The starting design was a 118-residue nanobody directed at a sulfite reductase from Hyphomicrobiaceae.

Target sequence: MPNIITANLLRTGDVVYFAGLNNWVREIGDATVAKDKDELSELEKTAQRDVESQRVISVYAMDVELVDGRPEPRSVRERIRAALGPSV

Starting nanobody: QVQLVESGGGLVQAGGSLRLSCVVSGSIPNFGYMGWYRQAPGKQRELVAAIPDGGSIIYVDSVKGRFTISKDNAKKTVYLQMNSLKPEDTADYFCNLMPKGPPGPPVWGQGTQVTVSS

Predicted structure:
């Protein structure tokens, strides 16, 4: 099952998705995808550094579907969360 | 399911104090993080204070020593005591809850306006 990592930015409360160390994107389709558990473990280790530095909070892995190679939410709950978007 | 209702905002002179309250209603399976954010017109929303799961309180530097966040679990209420208020503190203040794990989106209150006049 493909997974991505999501969190909230501490400074703004915005929902974000992991795309590399110090690189959290607002669009779920731009997130780095883990194809298996080994890749997910690597992404989680890297993302944890941003948790330790208090850049983000509430970090977790979520299931996604790949649509034309881009991740999309599998659940209604995660779709709603993604739609909250930035605080303009 | 979960709702947050802020109160306690208003107009206050510089140097004054206000206490904001945030009442949590509904069923919360898992507390993760609760906090206060603020947004002034034309500016990005910013953290004010937070109580993360695990109890370590966080304050933005601009409010340290002036603001105190606390909670009363029996009343399901989070407070923000704001002392020595400055005109720069003028903003809409929002209570926020981010459930632990993937139970759903973060929950925001409707906001309560704080206006600090000189």
């Amino acid at each position: 099952m493909p997974n991505i990592i999501t969190a909230n930015l501490l400074r703004t409360g915005d929902v974000v998705y992991f795309a590399g160390l110090n690189n959290w994107v607002r669009e779920i389709g731009d997130a780095t995808v883990a194809k298996d558990k080994d890749e997910l473990s690597e992404l989680e280790k890297t993302a944890q550094r941003d948790v330790e530095s208090q850049r983000v909070i509430s970090v977790y892995a979520m299931d996604v579907e790949l649509v034309d190679g881009r991740p999309e939410p599998r659940s209604v709950r995660e779709r709603i969360r993604a739609a909250l978007g930035p605080s303009v | 399911q979960v709702q947050l209702v802020e109160s306690g905002g208003g107009l206050v002179q510089a140097g004054g104090s206000l206490r904001l309250s945030c009442v949590v209603s509904g069923s919360i399976p898992n507390f993760g993080y609760m906090g206060w954010y603020r947004q002034a017109p034309g500016k990005q929303r910013e953290l004010v204070a937070a109580i993360p799961d695990g109890g370590s309180i966080i304050y933005v530097d601009s409010v340290k020593g002036r603001f105190t966040i606390s909670k009363d679990n029996a009343k399901k209420t989070v407070y923000l005591q704001m002392n020595s208020l400055k005109p720069e503190d003028t903003a809409d203040y929002f209570c926020n809850l981010m459930p632990k794990g993937p139970p759903g989106p973060p929950v925001w209150g409707q906001g309560t306006q704080v206006t600090v006049s000189s």

Residues are numbered sequentially along each chain, not by an antibody scheme. All structures and outcomes here came from a prediction model, not from experiment.

The nanobody used its framework as well as its loops. Framework residues Y37, Q44, R45, L47 and W108 gripped the target's L10–D14 segment through packing, hydrogen bonds to its backbone and a salt bridge from R45 to target D14. Y33 in CDR1 and M98 in CDR3 both lay against target I57, while the proline-rich remainder of CDR3 ran past target Y60 to the helical R77 and R81.

## Trial 1: CDR1 and CDR3

Y33K+P102H+G104S was predicted to be harmful. Y33 had covered target L10 and I57, P102 had rested on target Y60, and G104 had grazed the two helical arginines. The variant could not be placed with confidence, so its contacts were unknown, though a charged lysine seemed ill suited to the hydrophobic L10–I57 patch.

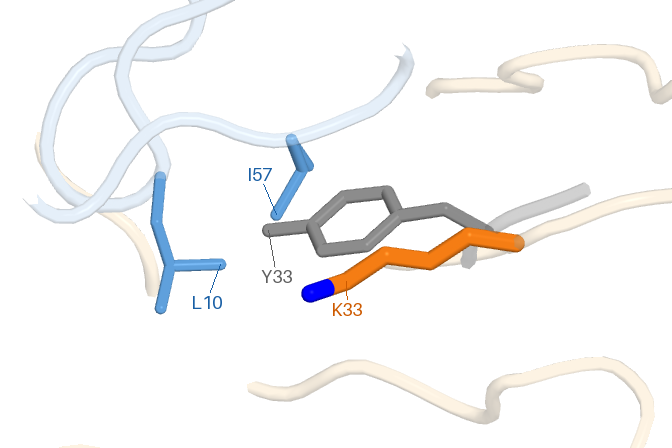
Y33K near target L10 and I57, with old side chains gray, new ones orange and target residues blue in the close-ups. In every panel, a dashed line is a polar contact in that particular model; some don't hold up in repeat predictions, and the text doesn't count them.

## Trial 2: CDR3

P105V+P106A left predicted affinity about the same. Valine kept proline's contact with target R81, but alanine gave up P106's packing on target V15, R81 and L84. Two gains may have compensated: P103 settled against target R77, and the G104 backbone hydrogen-bonded to R81.

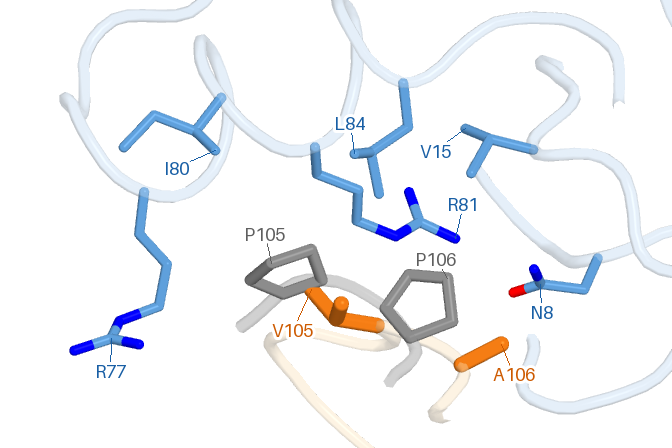
P105V+P106A among target V15, R77, R81 and L84.

## Trial 3: CDR3

P105T was predicted to bind more tightly and became the parent sequence. Threonine still leaned on target R81, and P106 lost its own contact there. However, P103 now packed against target R77, and the G104 backbone hydrogen-bonded to target Y60 and R81. Removing the proline ring probably let the neighbouring backbone fit better.

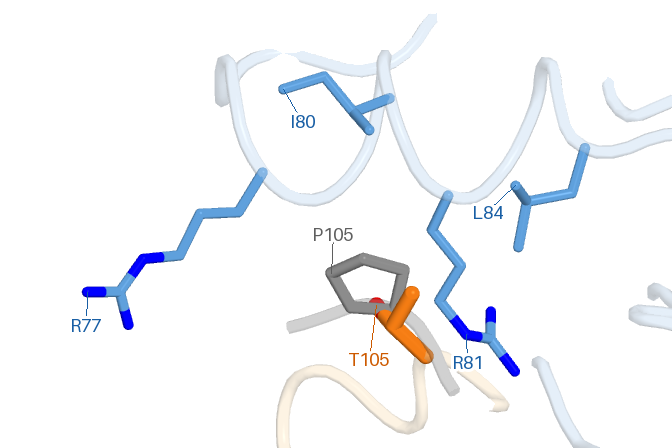
P105T beside target R77, I80, R81 and L84.

## Trial 4: CDR1 and CDR3

Predicted affinity was lower with Y33W+T105N. Tryptophan covered target L10 and I57 as tyrosine had, and asparagine still met target R81. The contacts did not explain the decline.

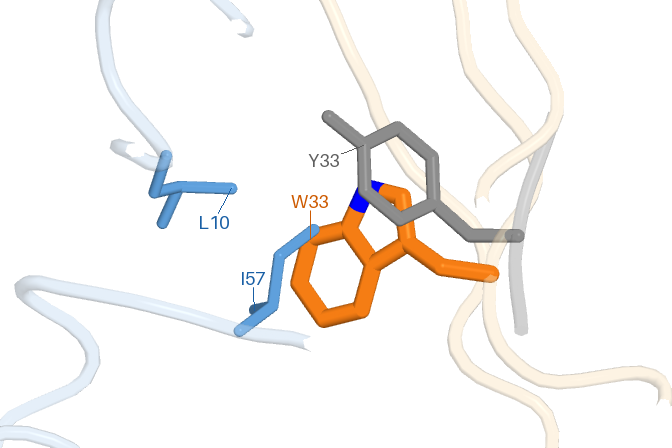
Y33W beside target L10 and I57.

## Trial 5: CDR1 and CDR3

Y33V+P102K+G104R was predicted to be harmless but no improvement, so the parent sequence stayed. The smaller valine retained only target I57, while the binder's I58 picked up target L10. K102 still lay on target Y60. R104 preserved both backbone hydrogen bonds, packed against target S58 and Y60, and bonded to the target's V59 backbone. Glycine was therefore not indispensable at 104.

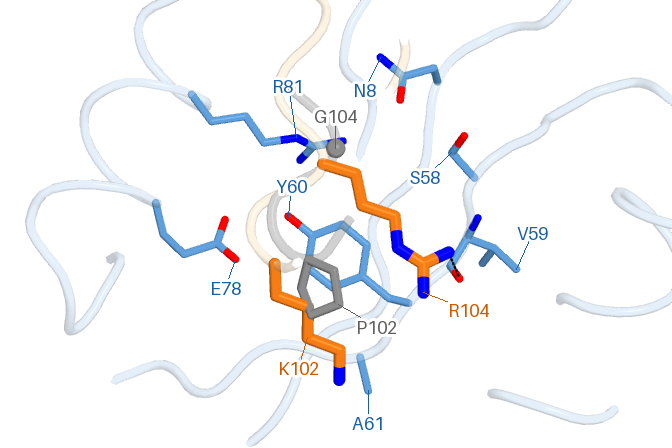
G104R and P102K near target S58, V59, Y60 and R81.

## Trial 6: CDR1 and CDR3

Y33F+M98T was predicted to be helpful, and both mutations were carried forward. Phenylalanine kept tyrosine's contacts with target L10 and I57, and the binder's I58 also reached L10. Threonine held target I57 but lost methionine's reach to target N8 and G13. Shedding a hydroxyl may have suited the hydrophobic patch, but neither mutation was tested alone.

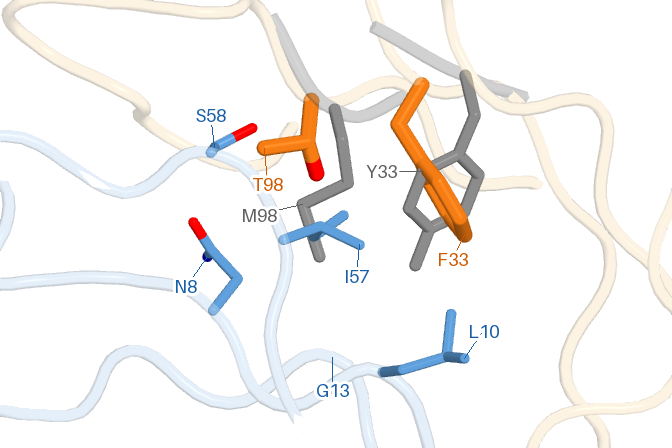
M98T and Y33F near target N8, L10, G13 and I57.

## Trial 7: CDR1 and CDR3

With F33E+P99S+P103M, the nanobody was predicted to bind much more weakly, and no reliable placement emerged. In the parent sequence, F33 had covered target L10 and I57, the P99 backbone had bonded to target S58, and P103 had met target R77. Charge on the hydrophobic patch was again a suspect, as was the loss of two stiffening prolines.

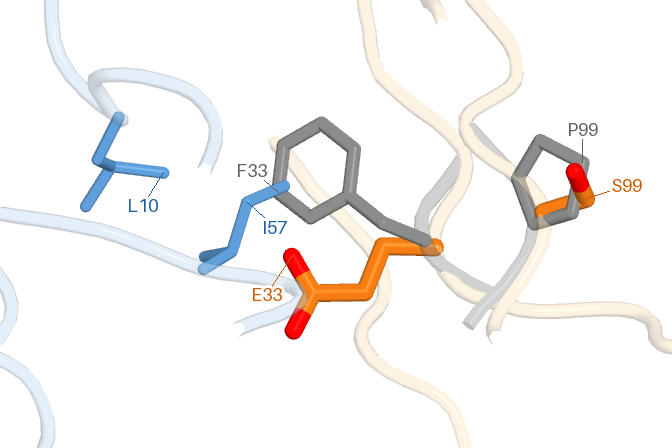
F33E and P99S, with the variant laid onto the earlier design's pose and target L10 and I57 shown.

## Trial 8: CDR1 and CDR2

F33L+P52Y+I58V raised predicted affinity and gave the next parent sequence. In CDR2, P52 had made no lasting contact, whereas Y52 joined L33 on target I57. The binder's positions 33 and 58 both let go of target L10, and T98 gained target N8. Fuller enclosure of I57 plausibly outweighed the losses, although the three effects could not be separated.

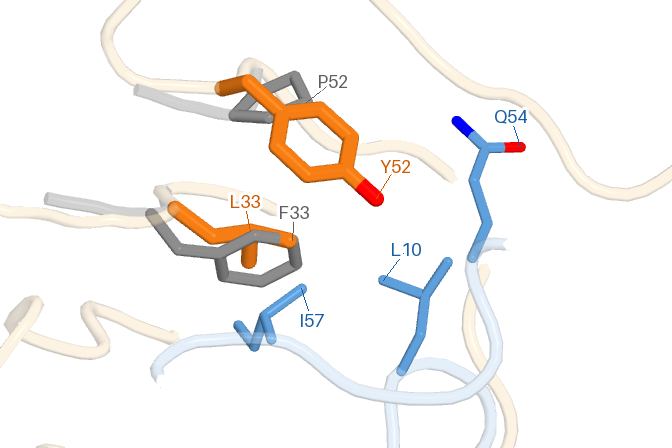
F33L and P52Y around target L10, Q54 and I57.

## Trial 9: CDR3

K100S+P103D was predicted to be very harmful. K100 had only brushed target S58 and Y60, and serine brushed S58 alone. Aspartate kept the packing on target R77 and added a salt bridge, but G104 lost its bond to target Y60. The new ion pair apparently could not make up for a disturbed loop.

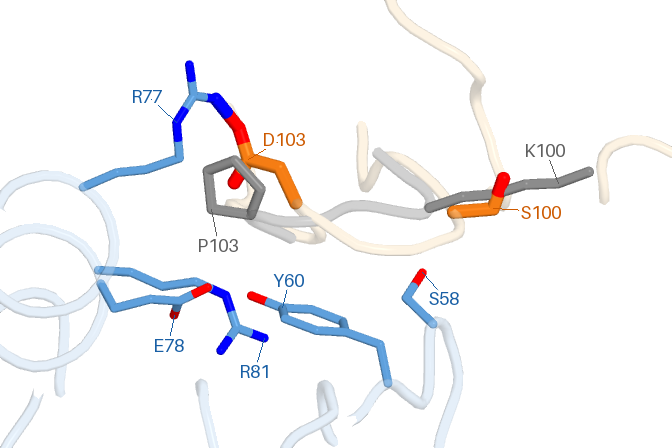
P103D and K100S near target S58, Y60, R77 and E78.

## Trial 10: CDR3

Predicted affinity fell sharply with P99V+P102T+G104L. V99 kept the backbone bond to target S58, but T102 scarcely reached target Y60. L104 lay against target R77 and lacked glycine's bonds to Y60 and R81. T98, T105 and P106 lost target N8, R81 and V15 respectively, suggesting that much of the loop had shifted.

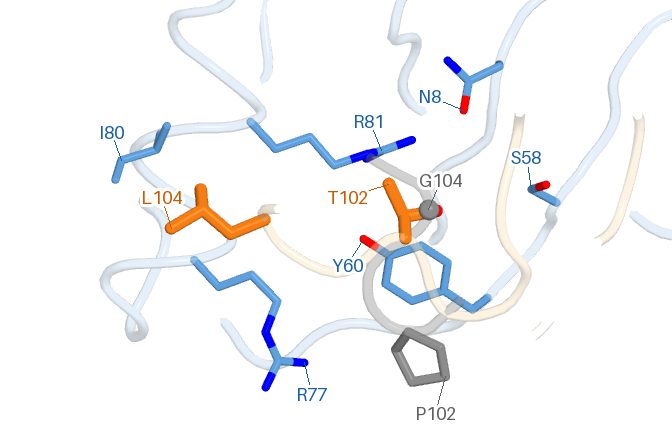
G104L and P102T near target Y60, R77 and R81, with the old binder laid onto the new pose.

## Trial 11: CDR3

T98S+P103L+P106S was predicted to weaken binding greatly. Packing by T98 on target N8 and I57, P103 on R77, and P106 on V15 and L84 gave way to glancing contacts, and G104 lost both backbone bonds. The serines offered little nonpolar surface, and replacing two prolines may have loosened the loop.

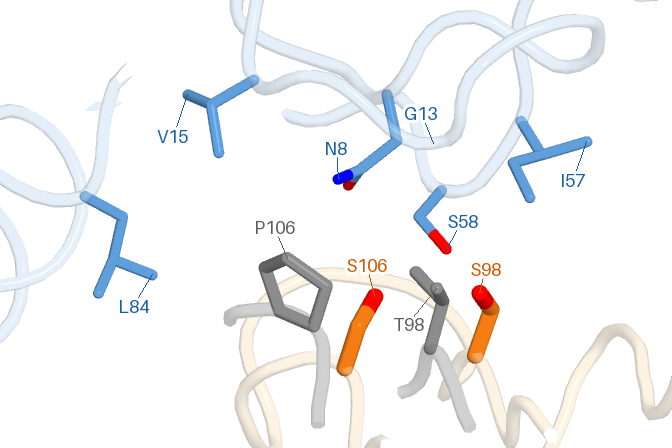
P106S and T98S near target N8, V15, I57 and L84.

## Trial 12: CDR2

Y52H was predicted to be roughly neutral and was not adopted. Histidine only skimmed target Q54 and I57, where tyrosine had packed on I57. That tolerance argued against crediting the tyrosine's packing alone for the gain in trial 8.

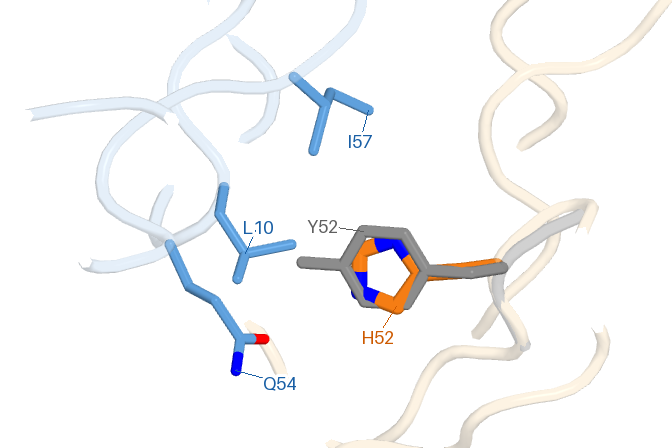
Y52H near target Q54 and I57.

## Trial 13: CDR1 and CDR3

G32F+L33F+G104D had a far lower predicted affinity. F32 grazed target S58 as glycine had, and F33 added target L10 to its I57 contact. D104 lost both backbone bonds, P103 and T105 made new contacts with target R77, and P106 left target V15. Since F33 had been accommodated earlier, the rearranged CDR3 seemed the likelier cause.

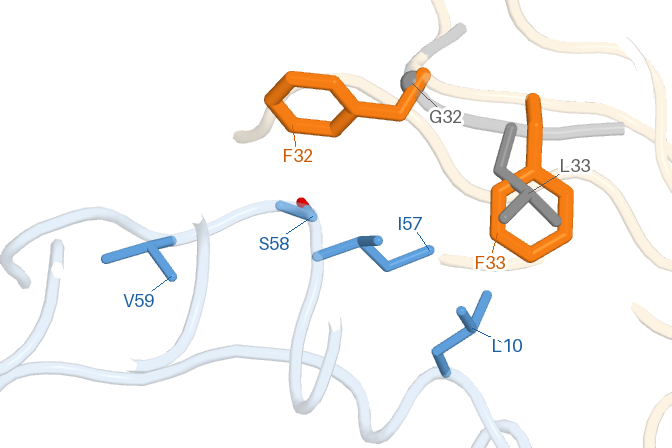
L33F and G32F near target L10, I57 and S58.

## Trial 14: CDR3

K100S+G104D was predicted to bind far more weakly. S100 retained only a faint contact with target S58. D104 exchanged the backbone bonds to target Y60 and R81 for one to R77, while P103 stopped packing on R77 and P106 on target V15. Despite the nearby arginines, aspartate formed no salt bridge.

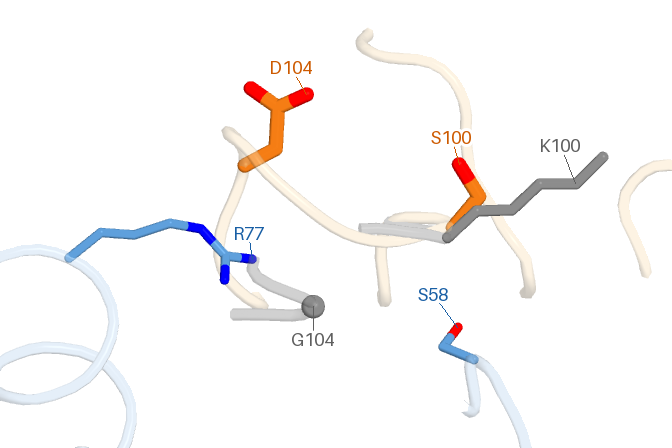
G104D and K100S near target S58 and R77, with the old binder laid onto the new pose.

## Trial 15: CDR1 and CDR3

G32Y+P103A was predicted to be harmful. Y32 packed against target S58, which glycine had hardly reached. A103 kept target R77, added packing on target E78 and made backbone bonds to target Y60 and E78. These gains apparently did not offset the loss of Y52's contact with target I57, G104's bond to Y60 and T105's packing on target R81.

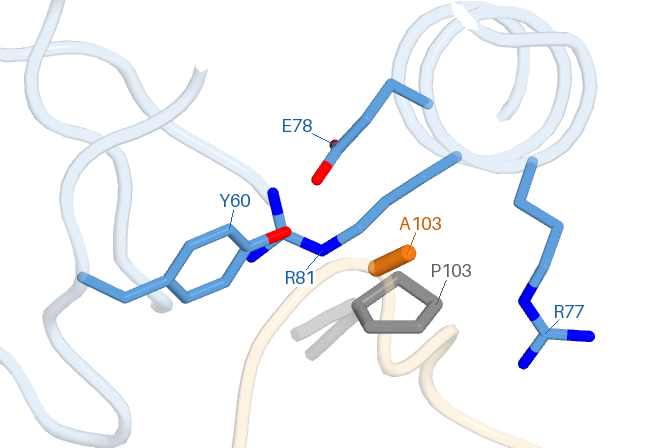
P103A among target Y60, R77, E78 and R81.

## Trial 16: CDR3

P102Y alone lowered predicted affinity steeply. Tyrosine kept proline's contact with target Y60 and extended to target R77, but G104 lost its bond to Y60. Because lysine had been tolerated here in trial 5, the bulky ring may have mattered more than the missing proline.

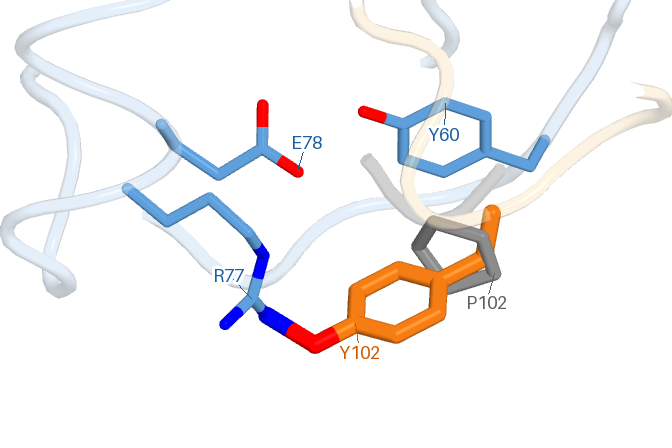
P102Y beside target Y60, R77 and E78.

## What the target wants

The best design came from trial 8 and carried Y33L+P52Y+I58V+M98T+P105T. It had a confidently modelled interface and was predicted to bind far more tightly than the start.

Final nanobody: QVQLVESGGGLVQAGGSLRLSCVVSGSIPNFGLMGWYRQAPGKQRELVAAIYDGGSIVYVDSVKGRFTISKDNAKKTVYLQMNSLKPEDTADYFCNLTPKGPPGTPVWGQGTQVTVSS

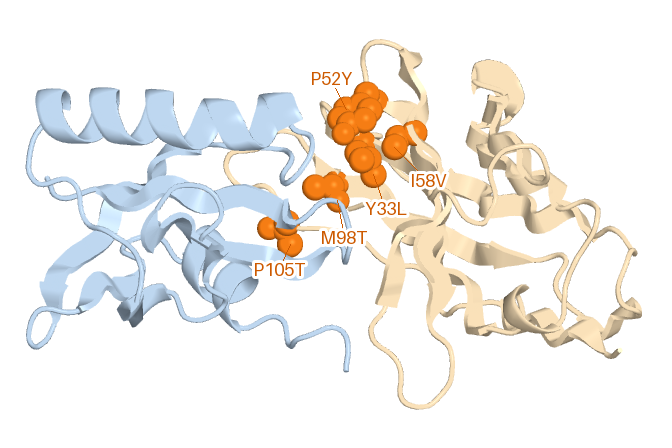
The final complex, with the target pale blue, the binder pale orange and side chains that differ from the start as orange spheres.

Framework residues Y37, Q44, R45, L47 and W108 anchored the target's L10–D14 segment, although no trial tested their replacement. Around target I57, the predictions favored an uncharged, hydrophobic residue at binder position 33, such as leucine or phenylalanine, alongside threonine at 98 and tyrosine or histidine at 52. Lysine, glutamate and tryptophan at 33 appeared only in combinations predicted to be harmful.

In CDR3, the predictions favored threonine at 105 and a backbone able to bond from position 104 to target Y60 and R81, which glycine and arginine both allowed. Prolines at 99, 102, 103 and 106 were the safest choices for meeting target S58, Y60, R77 and the V15–L84 pair, respectively. The predictions disfavored tyrosine at 102 and combinations placing aspartate at 103 or 104. Above all, they favored preserving the bond from 104 to target Y60: every variant that lost it was predicted to bind more weakly, even when it gained contacts elsewhere.